A nanobody against a DUF1858 domain-containing protein

The surface this binder covers is a helical stretch near the end of the target chain, where acidic glutamates surround a small nonpolar patch. The target is a DUF1858 domain-containing protein from Mesoaciditogaceae, possibly just one domain of it, and the binder is a nanobody. All structures and outcomes here come from computer prediction, with nothing measured in the lab.

Target sequence: MKKIDPIDENTTIKEILDKDPSLQSELLKLGFNTCCAKMQTIKNFAQEKQIDVRKAMEVLNTKIEEINEVNEILEEGM

Starting binder: QVQLQESGGGLVQPGGSLRLSCAASGTGIKMRLMGWYRQAPGKERELVASILSNGKTIYAESVEGRFTISRDNVKNTLYLQMNSLKPEDTAMYYCRDIKTKSWGQGTQVTVSS

Co-folded model of the target and the binder:
């Protein structure tokens, strides 16, 4: 599996969705729209919806690191 | 380079408990991807439990509900609490720092009826 790079505030919703399927559910839990505003950056969407972008990026990047670590365990053990 | 030393293995009856320890030196294990592996004679080494950098734990299906991985960042020590031990758990148990691919020397666990 390919290692997934962390996001920054200029990353678009589409770019996040393209990284891994599990990030869609994380985005939805945080209040992001995954259907109709994919070309917005995470910063611009968060400002429009009054979502704390710093917290959202922390949650998403923590999940990205978790995905990478799980994949490393599977590659090593398998 | 991290150095790992396991202890706490031994002979135990089925249904018994053991707590394995893995002392780390050279560098800290705080927020590191760590794991316990085991290898029975004539079998391939398998993952038993892992603790992720964010603190989440992953267990092999065969040990889930019976084993608990944890770490003490102050003592720089990784633990494996093994409860409800079965003869199938007999193996050499190894501590590992997965990112650096470092292994300990192993500690023997024997569960005899």
């Amino acid at each position: 599996m390919k290692k997934i790079d962390p996001i920054d505030e200029n990353t678009t919703i589409k770019e996040i969705l393209d990284k891994d399927p599990s990030l869609q559910s994380e985005l939805l839990k945080l209040g992001f729209n995954t259907c109709c505003a994919k070309m917005q950056t995470i910063k611009n969407f968060a400002q429009e919806k009054q979502i704390d972008v710093r917290k959202a990026m922390e949650v998403l990047n923590t999940k990205i690191e978790e995905i990478n670590e799980v994949n490393e365990i599977l590659e090593e053990g398998m | 380079q991290v150095q790992l030393q396991e202890s706490g293995g031994g002979l135990v009856q089925p249904g018994g408990s053991l707590r394995l320890s893995c002392a780390a030196s050279g560098t800290g294990i705080k927020m590191r991807l760590m794991g316990w592996y085991r290898q029975a004679p004539g079998k391939e080494r398998e993952l038993v439990a892992s603790i992720l950098s964010n603190g989440k734990t992953i267990y092999a299906e065969s040990v889930e509900g019976r084993f608990t991985i944890s770490r003490d960042n102050v003592k720089n020590t990784l633990y494996l609490q093994m409860n409800s031990l079965k003869p199938e758990d007999t193996a050499m148990y190894y501590c590992r720092d997965i990112k650096t691919k470092s292994w300990g020397q192993g500690t023997q666990v024997t569960v005899s009826s």

Numbering runs sequentially along each chain, without an antibody scheme. Every change is in the binder, whose variable loops are CDR1, CDR2 and CDR3. Each mutant is made from and compared with the current lead, initially the starting binder.

In CDR1, L33 rests on target E69 and I73. K56 in CDR2 forms a salt bridge with target E66, and K101 in CDR3 grazes target E76. Do L33I, K56R and K101Q weaken or strengthen the predicted grip? They weaken it. No reliable bound arrangement emerges, so contacts cannot explain the loss.

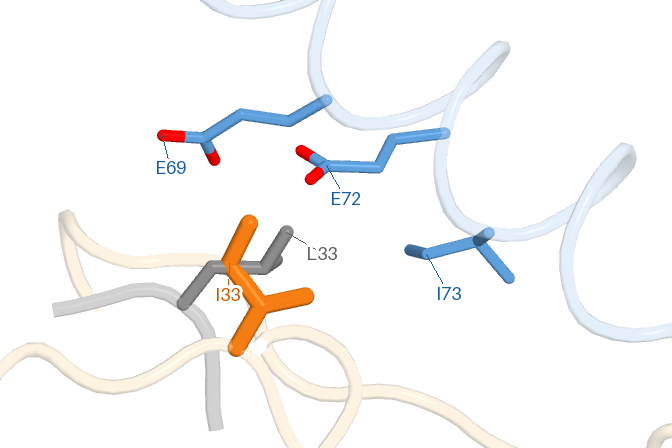
L33I beside target E69, E72 and I73, with the old side chain gray, the new one orange and the target's residues blue. In every panel, a dashed line is a polar contact in that particular model; some don't hold up in repeat predictions, and the text doesn't count them.

L52 in CDR2 lightly brushes target E66, E69, V70 and I73, while K56 pairs with E66. Do L52Y and K56Y give the target a stronger predicted partner? No, a much weaker one, with no trustworthy placement. Added bulk and the loss of a charge pair are both possible causes.

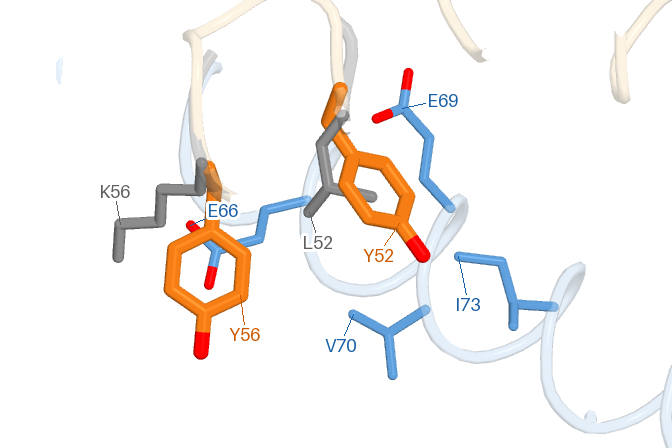
L52Y and K56Y laid onto the earlier design's pose, near target E66, E69, V70 and I73.

S53 in CDR2 hydrogen-bonds to target E69, which L33 and L52 also touch. Are L33K, L52V and S53N likely to reinforce the interaction? No, it is predicted to be badly undermined, and the binding position becomes uncertain. A charge against nonpolar I73 could be costly, but the changes cannot be separated.

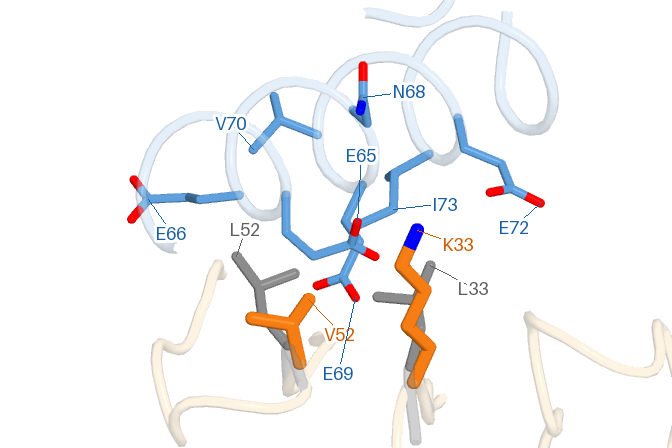
L33K and L52V laid onto the earlier design's pose, near target E69, V70, E72 and I73.

N54 in CDR2 hydrogen-bonds to target E66, while R96 and K99 in CDR3 form salt bridges with target E76 and E72, respectively. Do N54Q, R96K and K99N help or harm predicted binding? Neither, really, so the current lead stays. K96 keeps the bridge to E76, whereas Q54 only skims target T62 and E65, and N99 only skims E72. The lost bonds seem dispensable here.

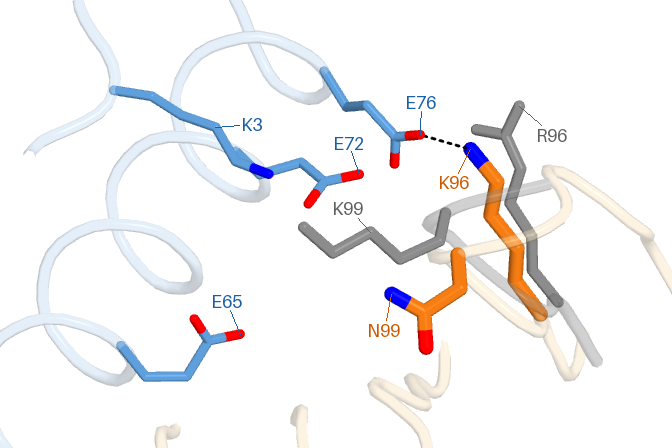
K99N and R96K, with target K3, E65, E72 and E76.

Both R96 and, faintly, K101 meet target E76. What do R96V and K101A do to the modelled grip? They weaken it greatly, leaving no dependable pose. Removing both positive charges near E76 is a plausible cause.

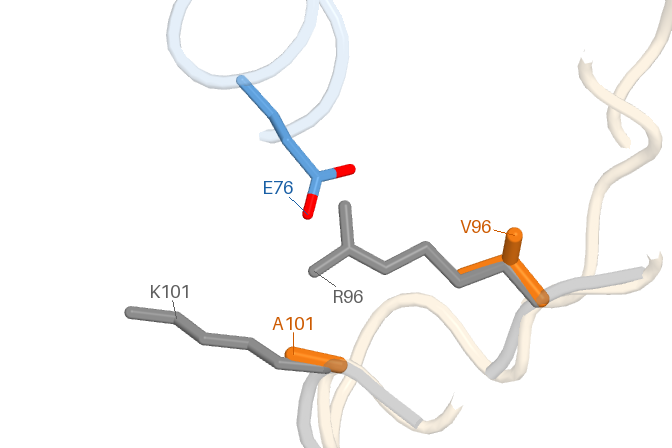
R96V and K101A laid onto the earlier design's pose, beside target E76.

I58 in CDR2 only just reaches target V70 and I73. Does I58F make a stronger predicted partner? Yes, and this mutant becomes the current lead. F58 settles against V70, probably because its larger ring spans a gap to the nonpolar patch. Binder L33 also gains target E72 and K99 gains a salt bridge with target E69, while K56 packs less against E66.

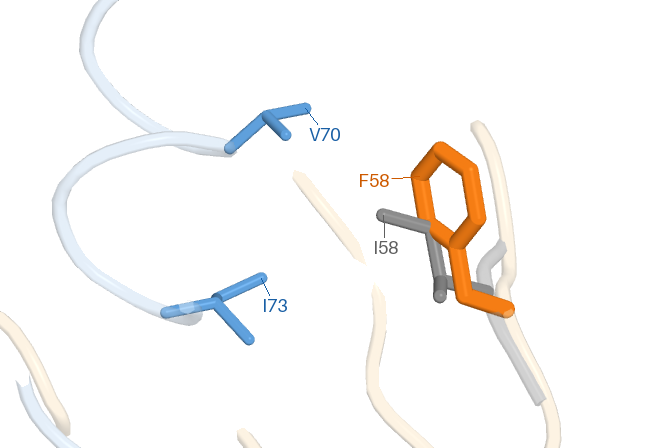
I58F beside target V70 and I73.

L33 now lies on target E69, E72 and I73, R96 pairs with E76, and I98 in CDR3 touches E72 and E76. Is the interaction likely to be reinforced by L33V, R96Y and I98L? No, it is likely undermined. The binder shifts: V33 loses E72, L98 adds I73, and Y96 touches E76 without a salt bridge. Framework residue Y37 gives up its hydrogen bond to E76, and K99 its bridge to E69. New framework contacts with target I73, L74 and G77 apparently do not compensate.

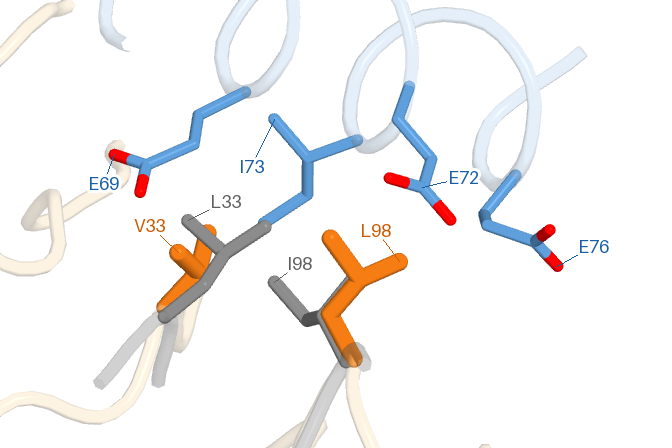
I98L and L33V, with target E69, E72, I73 and E76.

L52 sits loosely over the target helix, N54 bonds to target E66, and F58 leans on target V70. Do L52W, N54Y and F58Y help or harm? They do great harm to predicted binding, and no convincing complex forms. So much added bulk may crowd CDR2.

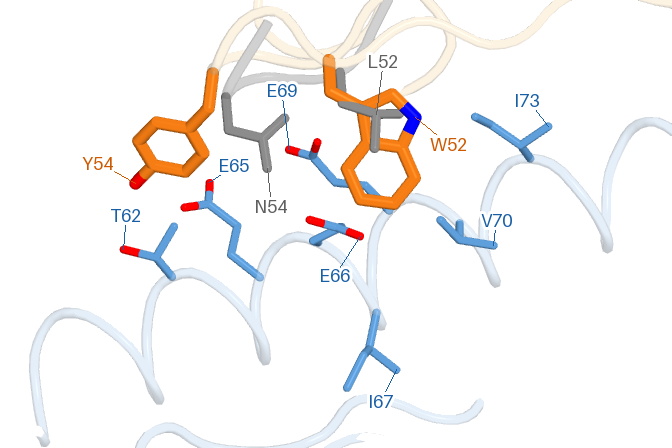
L52W and N54Y laid onto the earlier design's pose, near target E65, E66, E69, V70 and I73.

L33 covers target E69, E72 and I73. Does L33F alone weaken or strengthen the computed grip? Neither, it is essentially unchanged, and the change is not kept. F33 covers the same residues, so a ring seems to fit, though binder I98 loses touch with E76 and K99 with E69.

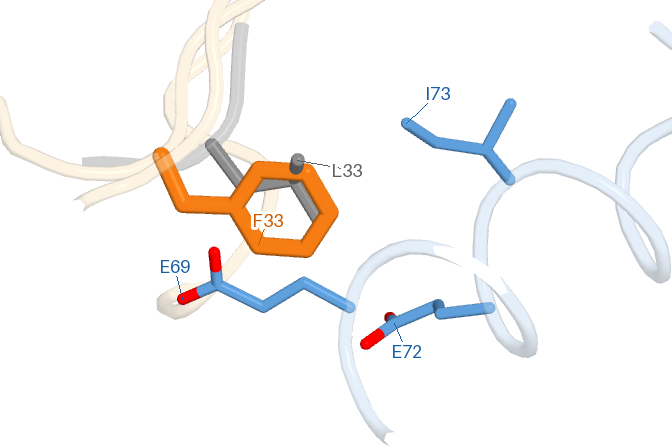
L33F beside target E69, E72 and I73.

L52 makes only glancing contact with target E66, E69, V70 and I73. Does L52F offer the target a stronger predicted partner? No, a weaker one. F52 does press on E69, V70 and I73, but binder F58 loses V70. The rings may compete for the same patch.

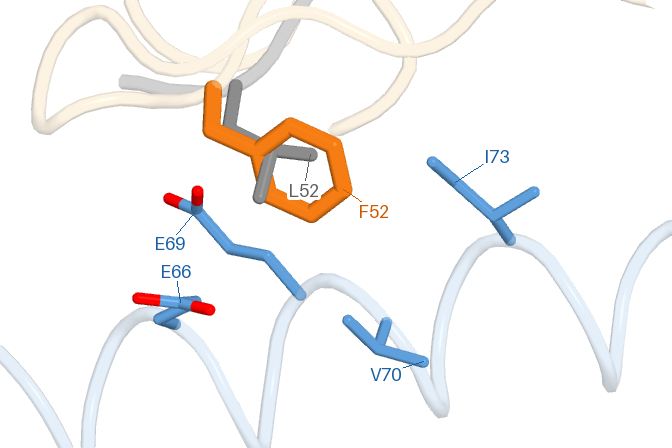
L52F among target E66, E69, V70 and I73.

R32 in CDR1 forms a salt bridge with target E65, S50 in CDR2 lies against target I73, and N54 bonds to E66. Are R32Y, S50M and N54V likely to reinforce the interaction? No, a severe loss is predicted. With no reliable pose, the cause stays open, though methionine may be too long for position 50.

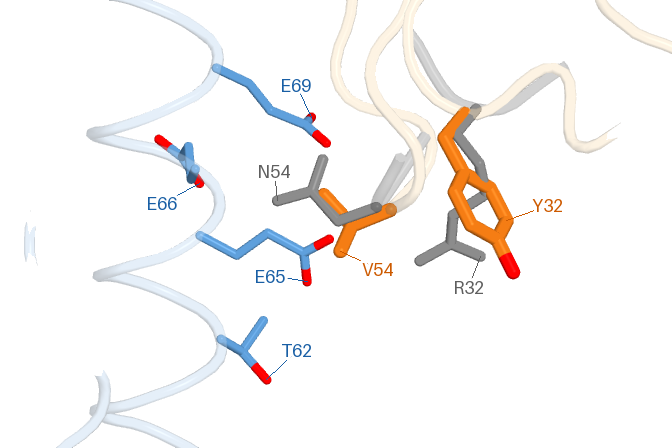
N54V and R32Y laid onto the earlier design's pose, near target T62, E65, E66 and E69.

N54 and K56 both engage target E66, and F58 meets target V70. Do N54R, K56N and F58Y help or harm predicted binding? They harm it greatly. The binder cannot be placed with confidence, so moving the positive charge along the loop does not suffice in this combination.

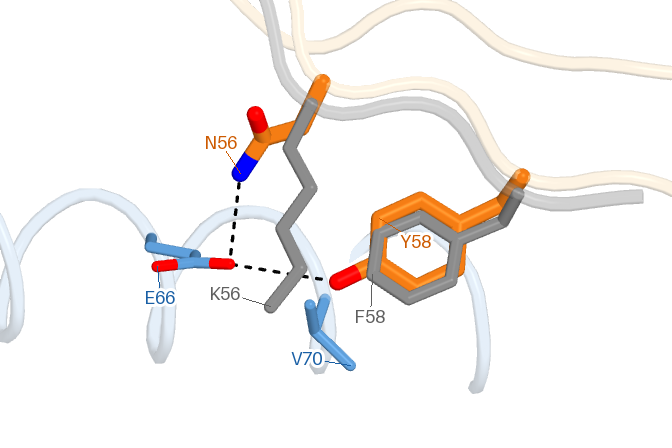
F58Y and K56N, with target E66 and V70.

L33 and S50 both touch target I73, and R96 pairs with target E76. How does the predicted grip respond to L33R, S50R and R96H? It weakens sharply, with no credible docking. Arginines might seem to suit an acidic helix, but these would probably crowd nonpolar I73, and histidine is usually uncharged.

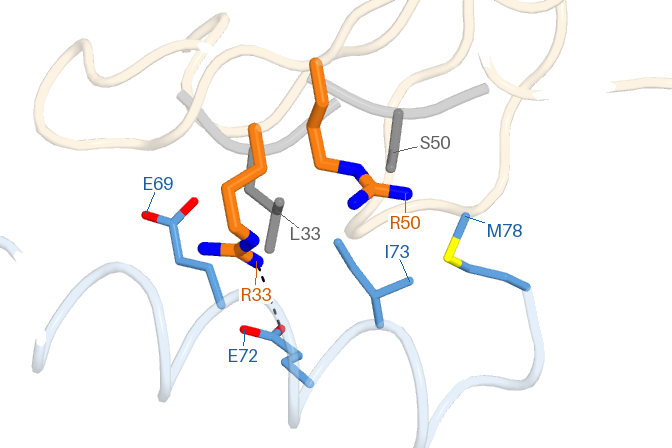
L33R and S50R, with target E69, E72, I73 and M78.

K30 in CDR1 has no lasting contact with the target. Does K30S yield a stronger predicted partner? No, an equivalent one, and it is not carried forward. S30 also stays clear, which likely explains why little changes.

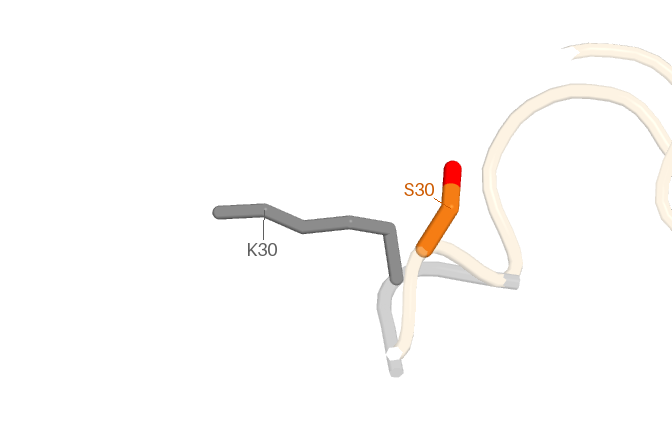
K30S, with no target residue close enough to be drawn.

L33 rests on target E69, E72 and I73, and L52 still only brushes the helix. Are L33F and L52I together likely to reinforce the interaction? Yes, the prediction improves, and this becomes the current lead. F33 keeps those contacts, I52 nestles against target E66 and E69, and binder F58 extends to I73, although CDR3 loses some packing. Since L33F alone was neutral, the gain probably depends on L52I, by itself or in concert with the ring.

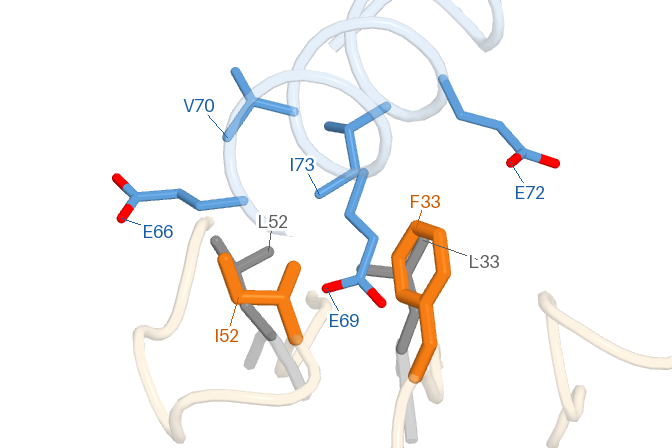
L33F and L52I, with target E66, E69, V70, E72 and I73.

R32 pairs with target E65, while S53 and N54 hydrogen-bond to target E69 and E66, respectively. Do R32S, S53T and N54I help or harm predicted binding? They help, and all pass into the current lead. S32 leaves the interface. T53 preserves the hydrogen bonds to E69 and adds packing on E65, and I54 lies against E66. Contact with the glutamates' carbon stems may outweigh the lost polar bonds, but no single change can be credited.

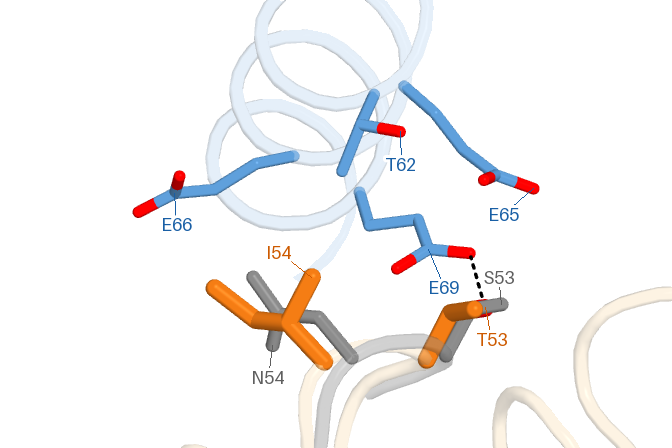
S53T and N54I, with target T62, E65, E66 and E69.

F33 spreads across target E69, E72 and I73. Does F33N weaken or strengthen the modelled grip? It weakens it greatly. N33 still touches I73 and even hydrogen-bonds to E72 and the backbone of E69, but binder Y37, L47 and T53 lose packing. New hydrogen bonds apparently cannot replace a broad nonpolar side chain here.

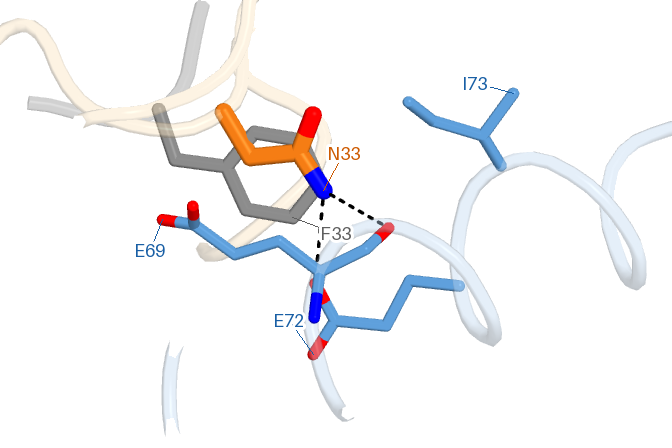
F33N beside target E69, E72 and I73.

S50 sits against target I73, and K99 now forms salt bridges with target E65 and E69. Do S50Y and K99R make a stronger predicted partner? No, a far weaker one. Y50 still meets I73, but R99 holds no stable contact, and framework Y37 and L47 lose their packing on target E76, with L47 also leaving M78. The tyrosine may wedge that end away, though K99R could share the blame.

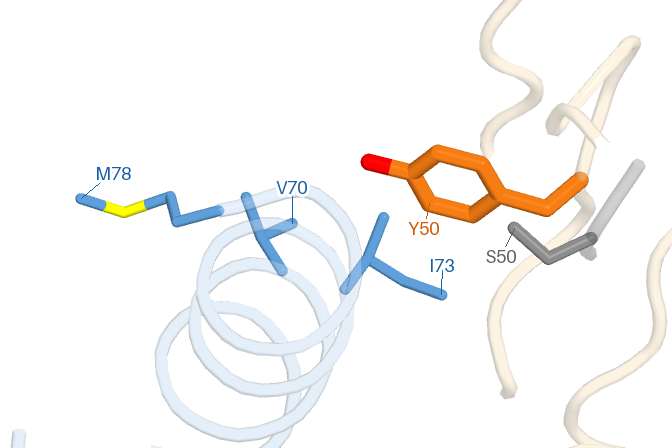
S50Y near target V70, I73 and M78.

F58 covers target V70 and I73. Is F58Y likely to reinforce the interaction? No, it is likely left as is, and F58 stays. Y58 makes the same contacts, suggesting that the ring matters and the hydroxyl adds little.

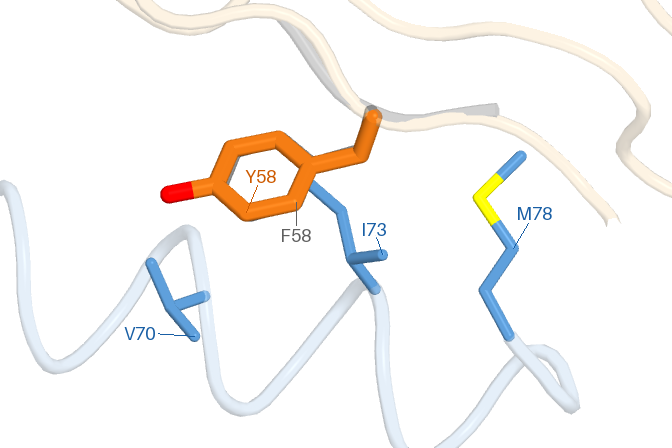
F58Y near target V70, I73 and M78.

The best design overall carries R32S, L33F, L52I, S53T, N54I and I58F. It is predicted to bind far better than the starting binder, though its modelled interface is only moderately certain.

Final binder: QVQLQESGGGLVQPGGSLRLSCAASGTGIKMSFMGWYRQAPGKERELVASIITIGKTFYAESVEGRFTISRDNVKNTLYLQMNSLKPEDTAMYYCRDIKTKSWGQGTQVTVSS

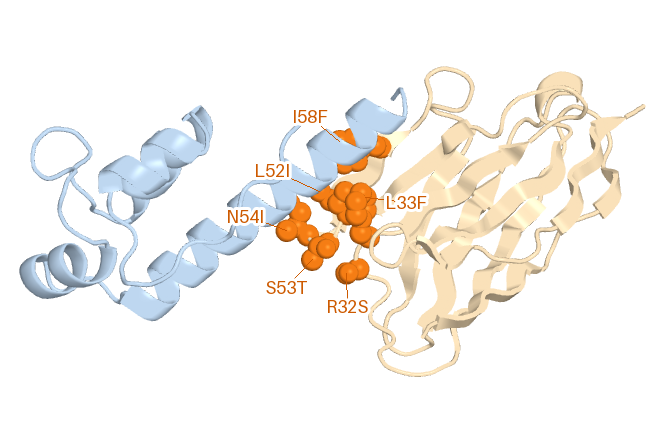
The whole final complex, with the target pale blue, the binder pale orange and the side chains that differ from the start as orange spheres.

The predictions favor nonpolar cover for the middle of this helix: an aromatic ring at binder position 58 over target V70 and I73, and phenylalanine or leucine at 33 over E69, E72 and I73. In CDR2, they favor isoleucine at 52, a small hydroxyl side chain at 53 bonding to target E69, and, as part of a combined change, isoleucine at 54 against E66. Target E76 appears to want arginine or lysine at binder position 96, supported by framework Y37 and L47. Binder K99 pairs with target E65 and E69, although an earlier design tolerated its loss.

The predictions disfavor a polar side chain at binder position 33 and an aromatic one at 52. Enlarging S50, replacing K56 or removing the charge at 96 also accompanied losses every time, but only alongside other changes, so those cautions are less certain.